Reshaping a nanobody against a Nif11 domain-containing protein

The starting design is a nanobody that meets its target, a Nif11 domain-containing protein from Halalkalibacter, with its CDR2 and CDR3 loops. These rest against a helical surface and an adjoining loop. All structures here are computer models, and every binding outcome is a prediction drawn from them.

Target: MNSMEQLVDFLEVVRHDIRLKQNVQALLEQGKEVFVEGLVTLANNEYGYSLDKGEVMRIIEGEIEVAFNNWHQQYINCK

Starting nanobody: QVQLQESGGGLVQAGGSLRLSCAASGRGFSDLSIGWFRQAPGKEREFVTAIRSTGVTLNYADSVKGRFTISRDNAKNTAYLQMNSLKPEDTAVYYCAGTDTYRSIVRGDLDYWGQGTQVTVSS

Modelled complex:
Amino acid sequence: MNSMEQLVDFLEVVRHDIRLKQNVQALLEQGKEVFVEGLVTLANNEYGYSLDKGEVMRIIEGEIEVAFNNWHQQYINCK
Amino acid sequence: QVQLQESGGGLVQAGGSLRLSCAASGRGFSDLSIGWFRQAPGKEREFVTAIRSTGVTLNYADSVKGRFTISRDNAKNTAYLQMNSLKPEDTAVYYCAGTDTYRSIVRGDLDYWGQGTQVTVSS
């Protein structure tokens, strides 16, 4: 299972847990590096995923940046 | 409401293999995330691995990485734990458990639990 599939699955978990959503939002507000490191640590250590920090950073920065921004708007900031 | 039942346990020599099954009865297996846990005598129950209802495999306990593989077959309402290169330290009662919620599986907060199947690995 690649990091994109695991990331999408974990973000659905985040969407359904208000406390987790608030924590992830706080990480995002501290910048991209803090967000990626915090998100990966949380997903792996608390929820059992195997995300790779470098791959997640590339997902956020690379050709799929538009998809991540849409996810951010749709899943994290839907208040 | 789902009932889970483990099978495939038994006595095996070190270095051998077993395949555990977690069969679900009732409706909704495809919506379940399934976790495997184990408990050796005198020790706390530990998370082994899990597979999300989406098919995403979660991490394996460090002690079993590279030796155990989880899978699921929704058509048969069954999850599997393939255990290779077994060691005496793998001796435990193995439990499958499931949930259709978004709770953390690693912490063992699951709604449905099997009765357990004994795995004994002799040296």
């Amino acid at each position: 299972m690649n990091s994109m599939e695991q990331l999408v699955d974990f973000l659905e978990v985040v969407r359904h847990d208000i406390r987790l959503k608030q924590n992830v939002q706080a990480l995002l507000e501290q910048g991209k590096e803090v967000f990626v490191e915090g998100l990966v640590t949380l997903a792996n250590n608390e929820y059992g995923y195997s995300l790779d920090k470098g791959e997640v950073m590339r997902i956020i920065e690379g050709e799929i940046e538009v998809a991540f921004n849409n996810w951010h708007q749709q899943y994290i900031n839907c208040k | 409401q789902v009932q889970l039942q483990e099978s495939g346990g038994g006595l095996v020599q070190a270095g051998g293999s077993l395949r555990l099954s977690c069969a679900a009865s009732g409706r909704g297996f495809s919506d379940l995330s399934i976790g495997w846990f184990r408990q050796a005598p005198g020790k706390e129950r530990e998370f082994v691995t899990a597979i999300r209802s989406t098919g995403v495999t979660l991490n394996y306990a460090d002690s079993v990485k590279g030796r155990f593989t989880i899978s699921r077959d929704n058509a048969k309402n069954t999850a599997y734990l393939q255990m290779n290169s077994l060691k005496p330290e793998d001796t435990a009662v193995y439990y499958c458990a499931g949930t259709d919620t978004y709770r953390s599986i690693v912490r063992g907060d699951l709604d449905y639990w099997g009765q357990g199947t004994q795995v004994t690995v002799s040296s």

Residues are numbered sequentially along each chain, not by an antibody scheme. CDR2 reaches the target's helical Asp9 and its loop from Gly48 to Ser50, while CDR3 lies against the target's Val13, His16, Glu46 and Tyr47. Each step makes substitutions in the reference, the best nanobody so far, and is compared with it.

The first step changes tyrosine 102 to glycine in CDR3, which is predicted to weaken binding greatly. The tyrosine lies against the target's Val13 and His16. Glycine has no side chain to cover that surface, and the variant cannot be placed reliably on the target.

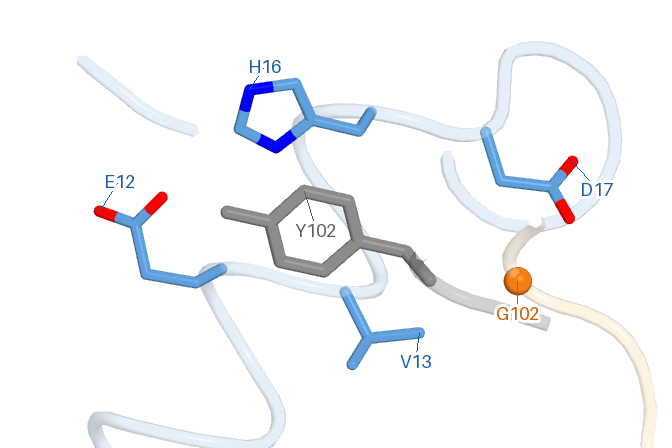
Tyrosine 102 to glycine near Glu12, Val13, His16 and Asp17, with the old side chain gray, the new one orange and target residues blue. Dashes in these pictures mark polar contacts in a single prediction; the text goes by what most predictions agree on, which may be fewer bonds.

Changing leucine 58 to asparagine in CDR2 and serine 104 to arginine in CDR3 ranks far worse. Leu58 nestles against the target's Gly48 and Tyr49, while Ser104 touches Tyr47 and hydrogen-bonds to the Glu46 backbone. The new pose is uncertain, and either lost hydrophobic contact or arginine's bulk could be responsible.

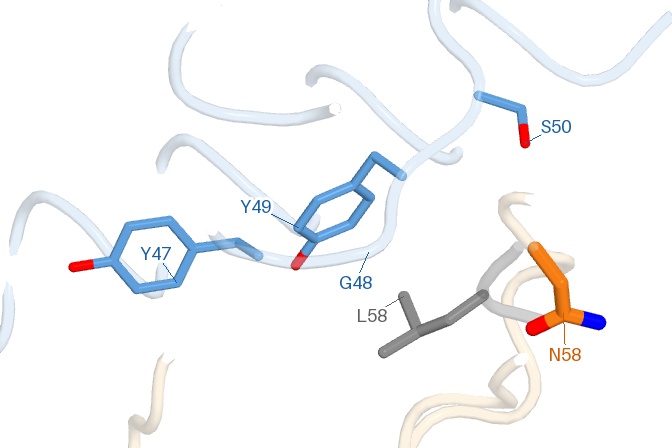
Leucine 58 to asparagine beside the target's Tyr47, Gly48, Tyr49 and Ser50.

With arginine 52 to leucine and threonine 57 to asparagine, both in CDR2, the predicted effect is strongly negative. Arg52 forms a salt bridge with the target's Asp9 and a hydrogen bond to Tyr49, neither of which leucine can supply. Thr57 only grazes Met1 and Gln6. No dependable pose emerges, and the two effects cannot be separated.

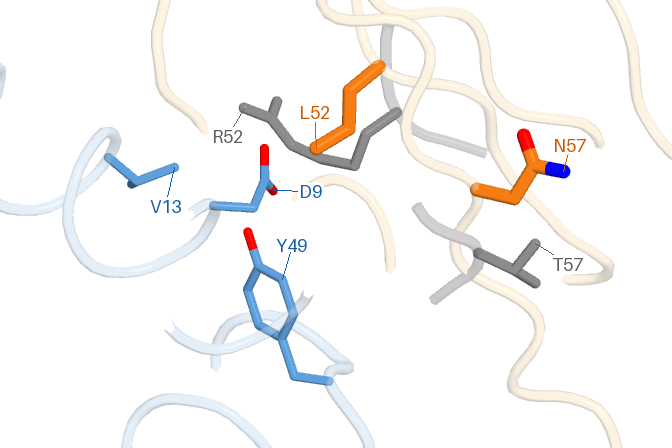
Arginine 52 to leucine and threonine 57 to asparagine, with the target's Asp9, Val13 and Tyr49.

Tyrosine 102 to lysine is predicted to be harmful. The variant's placement is unclear, but a flexible, charged chain is probably a poor substitute for a flat ring against the target's Val13 and His16.

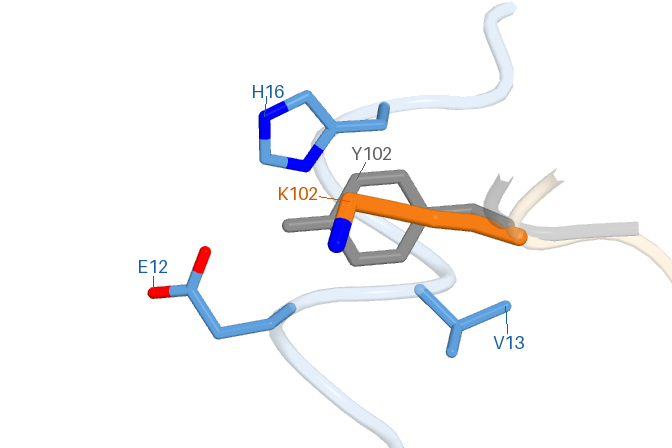
Tyrosine 102 to lysine near the target's Glu12, Val13 and His16.

The next step pairs threonine 54 to aspartate with threonine 57 to proline in CDR2, and ranks much worse. Thr54 touches and hydrogen-bonds to the target's Asp9, so aspartate there would bring like charges together. Proline also restricts the loop's backbone. Either might explain why the model finds no settled pose.

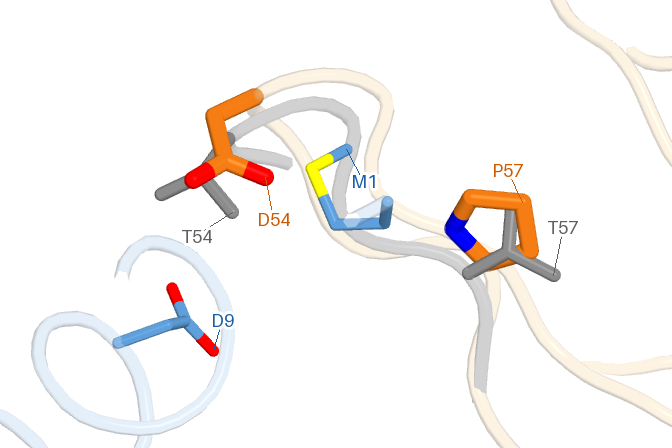
Threonine 54 to aspartate and threonine 57 to proline, laid onto the reference pose near the target's Met1 and Asp9.

Arginine 52 to alanine, on its own, is predicted to weaken binding sharply. A methyl group cannot preserve the bonds to the target's Asp9 and Tyr49, and the complex becomes uncertain. Like the earlier leucine variant, this suggests that the long, positive side chain anchors CDR2.

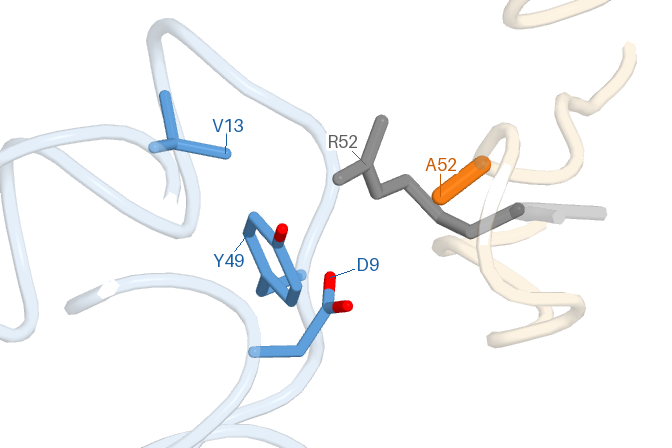
Arginine 52 to alanine, with the target's Asp9, Val13 and Tyr49.

Combining glycine 55 to isoleucine with valine 56 to proline in CDR2 is predicted to be very harmful. Gly55 just brushes the target's Met1, and Val56 rests on Met1, Gln6 and Asp9. Glycine permits turns that other residues resist, so replacing it and adding a rigid proline may distort the loop, though no trustworthy pose confirms this.

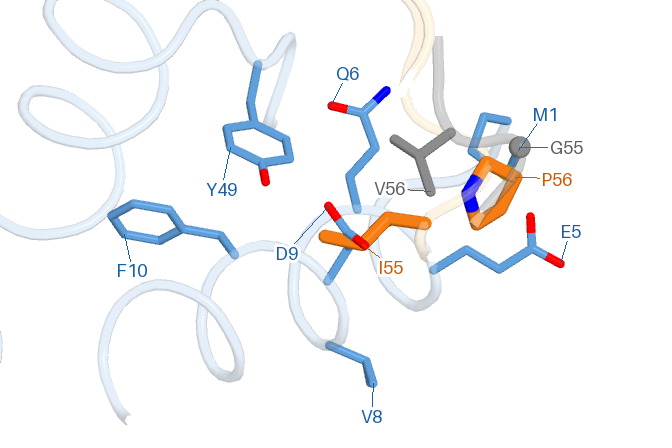
Glycine 55 to isoleucine and valine 56 to proline, laid onto the reference pose near target residues including Met1, Gln6 and Asp9.

Leucine 58 to isoleucine, together with arginine 107 to phenylalanine in CDR3, ranks far worse. Isoleucine changes the shape presented to the target's Gly48 and Tyr49, and phenylalanine cannot keep Arg107's salt bridge with Glu46. The pose is unresolved, and neither substitution can be singled out.

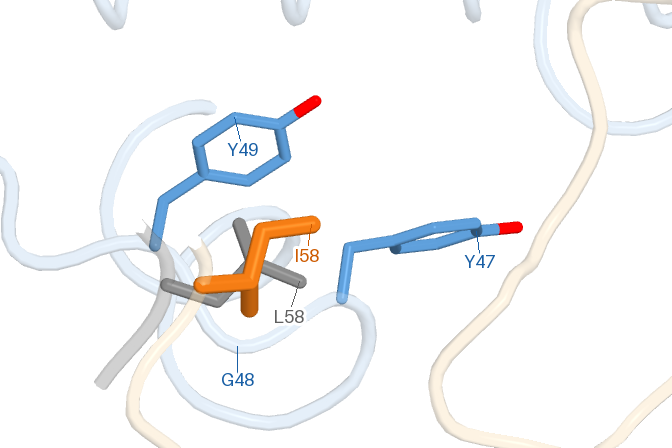
Leucine 58 to isoleucine beside the target's Tyr47, Gly48 and Tyr49.

For leucine 58 to threonine alone, the predicted effect is heavily negative. Threonine is shorter, more polar and branched close to the backbone, and the variant has no reliable pose. Leucine's particular reach and shape seem to suit the target's Gly48 and Tyr49.

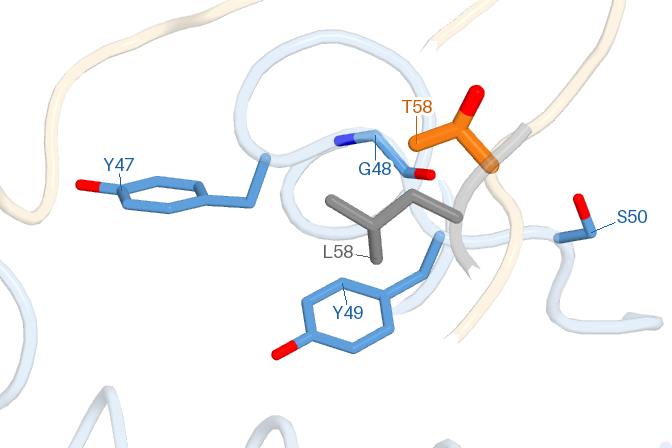
Leucine 58 to threonine beside the target's Tyr47, Gly48, Tyr49 and Ser50.

Valine 56 to glycine with leucine 58 to isoleucine is predicted to weaken binding severely. The pair removes the side chain touching the target's Met1, Gln6 and Asp9 and reshapes the one against Gly48 and Tyr49. Again the placement is doubtful, and isoleucine 58 has not been tested alone.

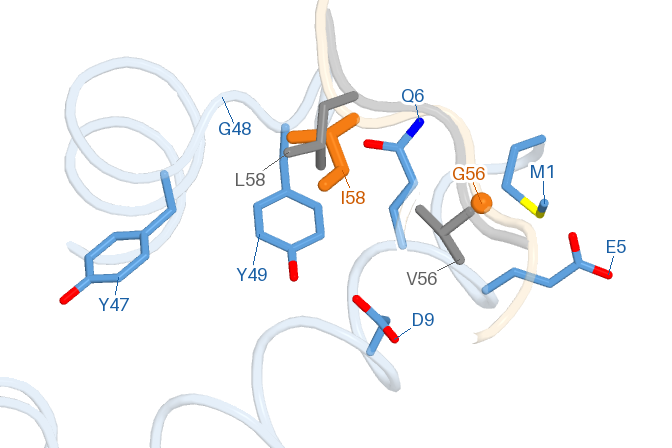
Valine 56 to glycine and leucine 58 to isoleucine, laid onto the reference pose near target residues including Gln6, Asp9, Gly48 and Tyr49.

Valine 56 to isoleucine with threonine 57 to isoleucine is predicted to strengthen binding, and both enter the reference. Ile56 keeps the target's Gln6 and Asp9 but exchanges Met1 for Glu5 and Tyr49. Ile57 only skims Met1, and the nanobody's Asn59 loses its hydrogen bond to Ser50. The extra carbon at 56 may fill the space better, although the pairing leaves the credit open.

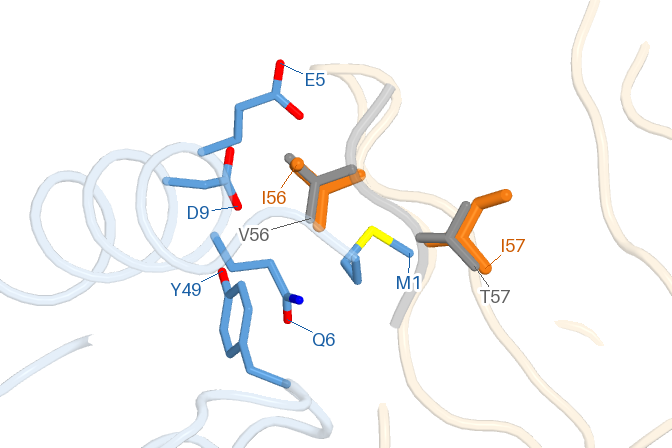
Valine 56 to isoleucine and threonine 57 to isoleucine, with the target's Met1, Glu5, Gln6, Asp9 and Tyr49.

Tyrosine 102 to histidine ranks much worse. In this reference the tyrosine spans the target's Glu12, Val13 and His16. Histidine's smaller, more polar ring may cover that stretch less well, but its pose is too uncertain to tell.

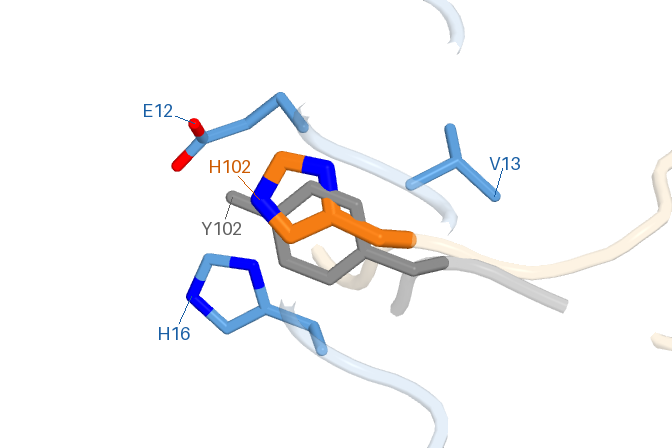
Tyrosine 102 to histidine near the target's Glu12, Val13 and His16.

Threonine 99 to asparagine in CDR3 is predicted to be helpful and is carried forward. Neither residue touches the target consistently, and the nanobody's Ile56 loses contact with Gln6, so the contacts do not explain the gain. An effect on the shape of CDR3 is one possibility.

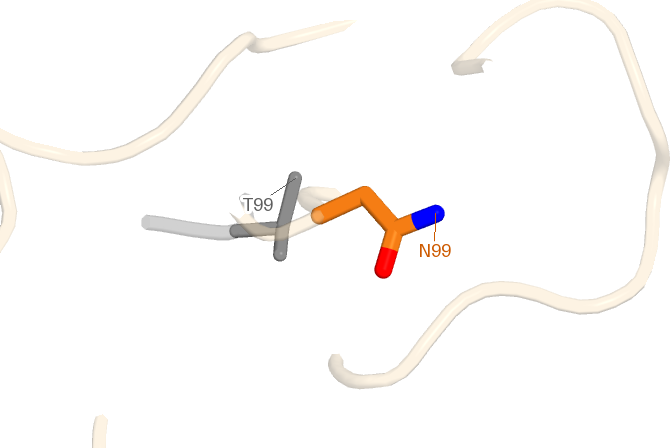
Threonine 99 to asparagine, with no target residue close enough to be drawn.

Isoleucine 56 to valine plus asparagine 99 to isoleucine ranks far worse. This shortens the side chain lying against the target's Glu5, Asp9 and Tyr49 and makes position 99 hydrophobic. No clear pose results. Valine gave a well-defined complex in the starting design, which casts suspicion on position 99 without isolating it.

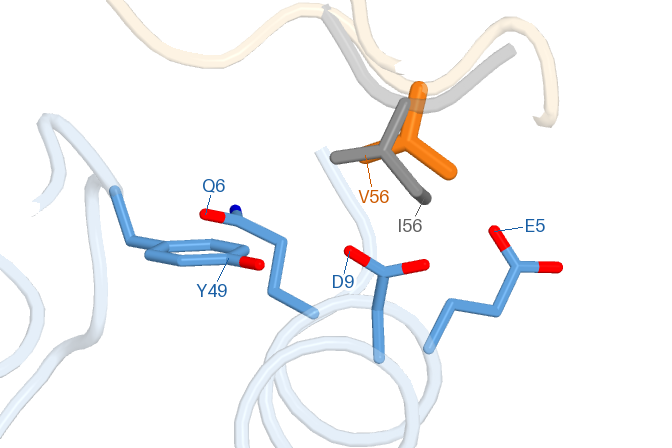
Isoleucine 56 to valine, laid onto the reference pose near the target's Glu5, Gln6, Asp9 and Tyr49.

Tyrosine 102 to histidine, now alongside Asn99, is predicted to be very harmful. Here both the old and new rings rest against the target's His16, so the contacts offer no explanation for the drop.

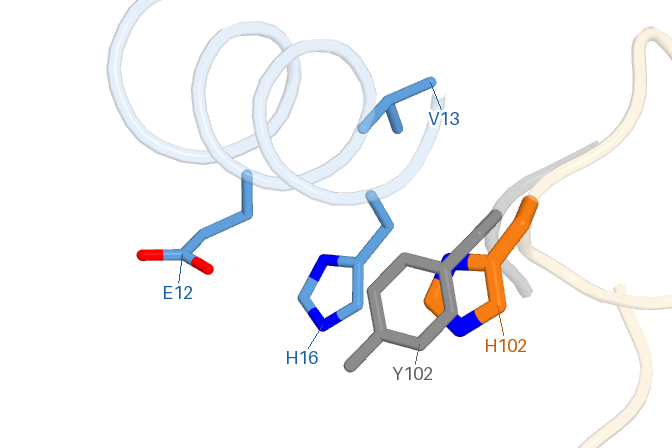
Tyrosine 102 to histidine in the Asn99 design, near the target's Glu12, Val13 and His16.

Tyrosine 102 to serine is predicted to weaken binding greatly. Serine gives up the target's His16, touching Val13 and hydrogen-bonding to Asp17 instead. That new bond apparently cannot make up for the large ring, an inference that fits every replacement tried here.

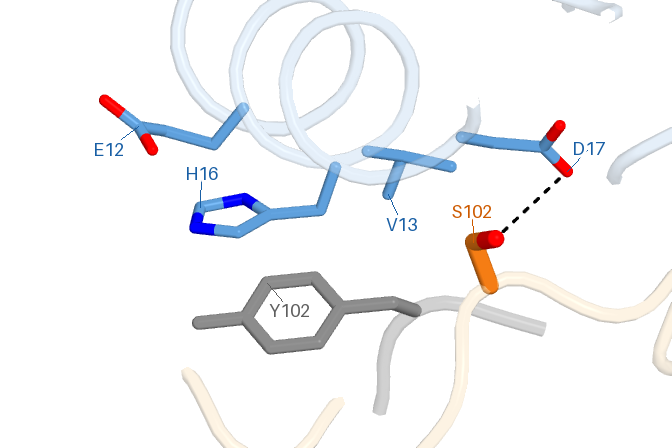
Tyrosine 102 to serine near the target's Glu12, Val13, His16 and Asp17.

Isoleucine 57 to threonine with asparagine 59 to glutamine in CDR2 ranks better, and both are kept. Ile57 has no lasting contact, whereas the restored threonine hydrogen-bonds through its backbone to the target's Gln6. Gln59 retains asparagine's backbone-to-backbone bond with Gly48, adds hydrogen bonds to the backbones of Asn44 and Tyr49, and lies along Gly48, Tyr49 and Ser50. Elsewhere in the nanobody, Val106 gains contact with Gly48, and Thr54 loses its packing against Asp9 but keeps the hydrogen bond. Glutamine's longer reach plausibly helps, though it is not tested alone.

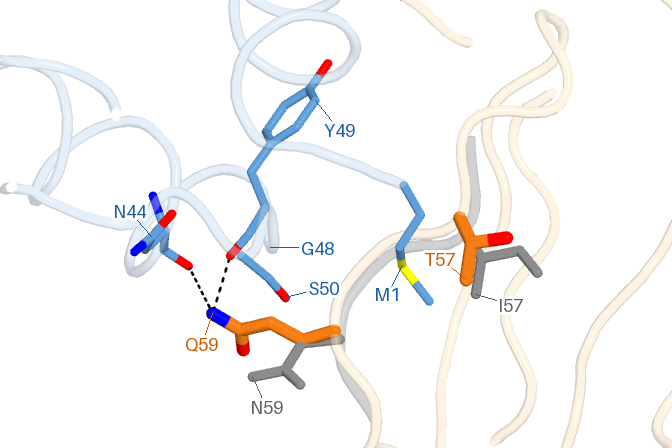
Asparagine 59 to glutamine and isoleucine 57 to threonine, with the target's Met1, Asn44, Gly48, Tyr49 and Ser50.

This is the best design overall. It differs from the start by valine 56 to isoleucine, asparagine 59 to glutamine and threonine 99 to asparagine, ranks far better, and has a confidently modeled interface.

Final nanobody: QVQLQESGGGLVQAGGSLRLSCAASGRGFSDLSIGWFRQAPGKEREFVTAIRSTGITLQYADSVKGRFTISRDNAKNTAYLQMNSLKPEDTAVYYCAGNDTYRSIVRGDLDYWGQGTQVTVSS

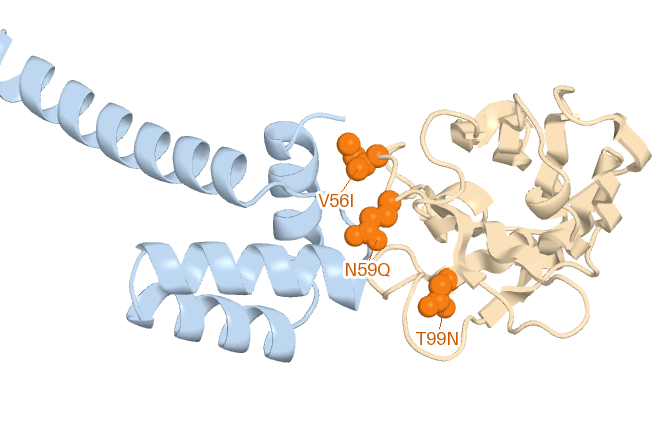
The whole final complex, with the target pale blue, the nanobody pale orange and side chains that differ from the start as orange spheres.

Against this target, the predictions favor a CDR2 that surrounds Asp9 with a positive Arg52, a hydrogen-bonding Thr54 and a hydrophobic Ile56, which also reaches Glu5. Along the target's Gly48 to Ser50 loop, they favor leucine at nanobody position 58 and a long amide, glutamine, at 59, accompanied by Thr57.

In CDR3, they favor tyrosine's broad ring at 102, across the target's Glu12, Val13 and His16, and asparagine at 99 despite its lack of steady contact. The best model also keeps a small, polar Ser104 at the Glu46 backbone, a hydrophobic Val106 against Tyr47 and Gly48, and a positive Arg107 paired with Glu46, though none is tested individually.

The clearest things to avoid, by these predictions, are removing Arg52, putting threonine at 58, and replacing Tyr102 with a smaller or charged residue. Proline at 56 or 57, aspartate at 54, glycine at 56 and isoleucine at 55, 58 or 99 also look risky, but that evidence comes only from paired substitutions.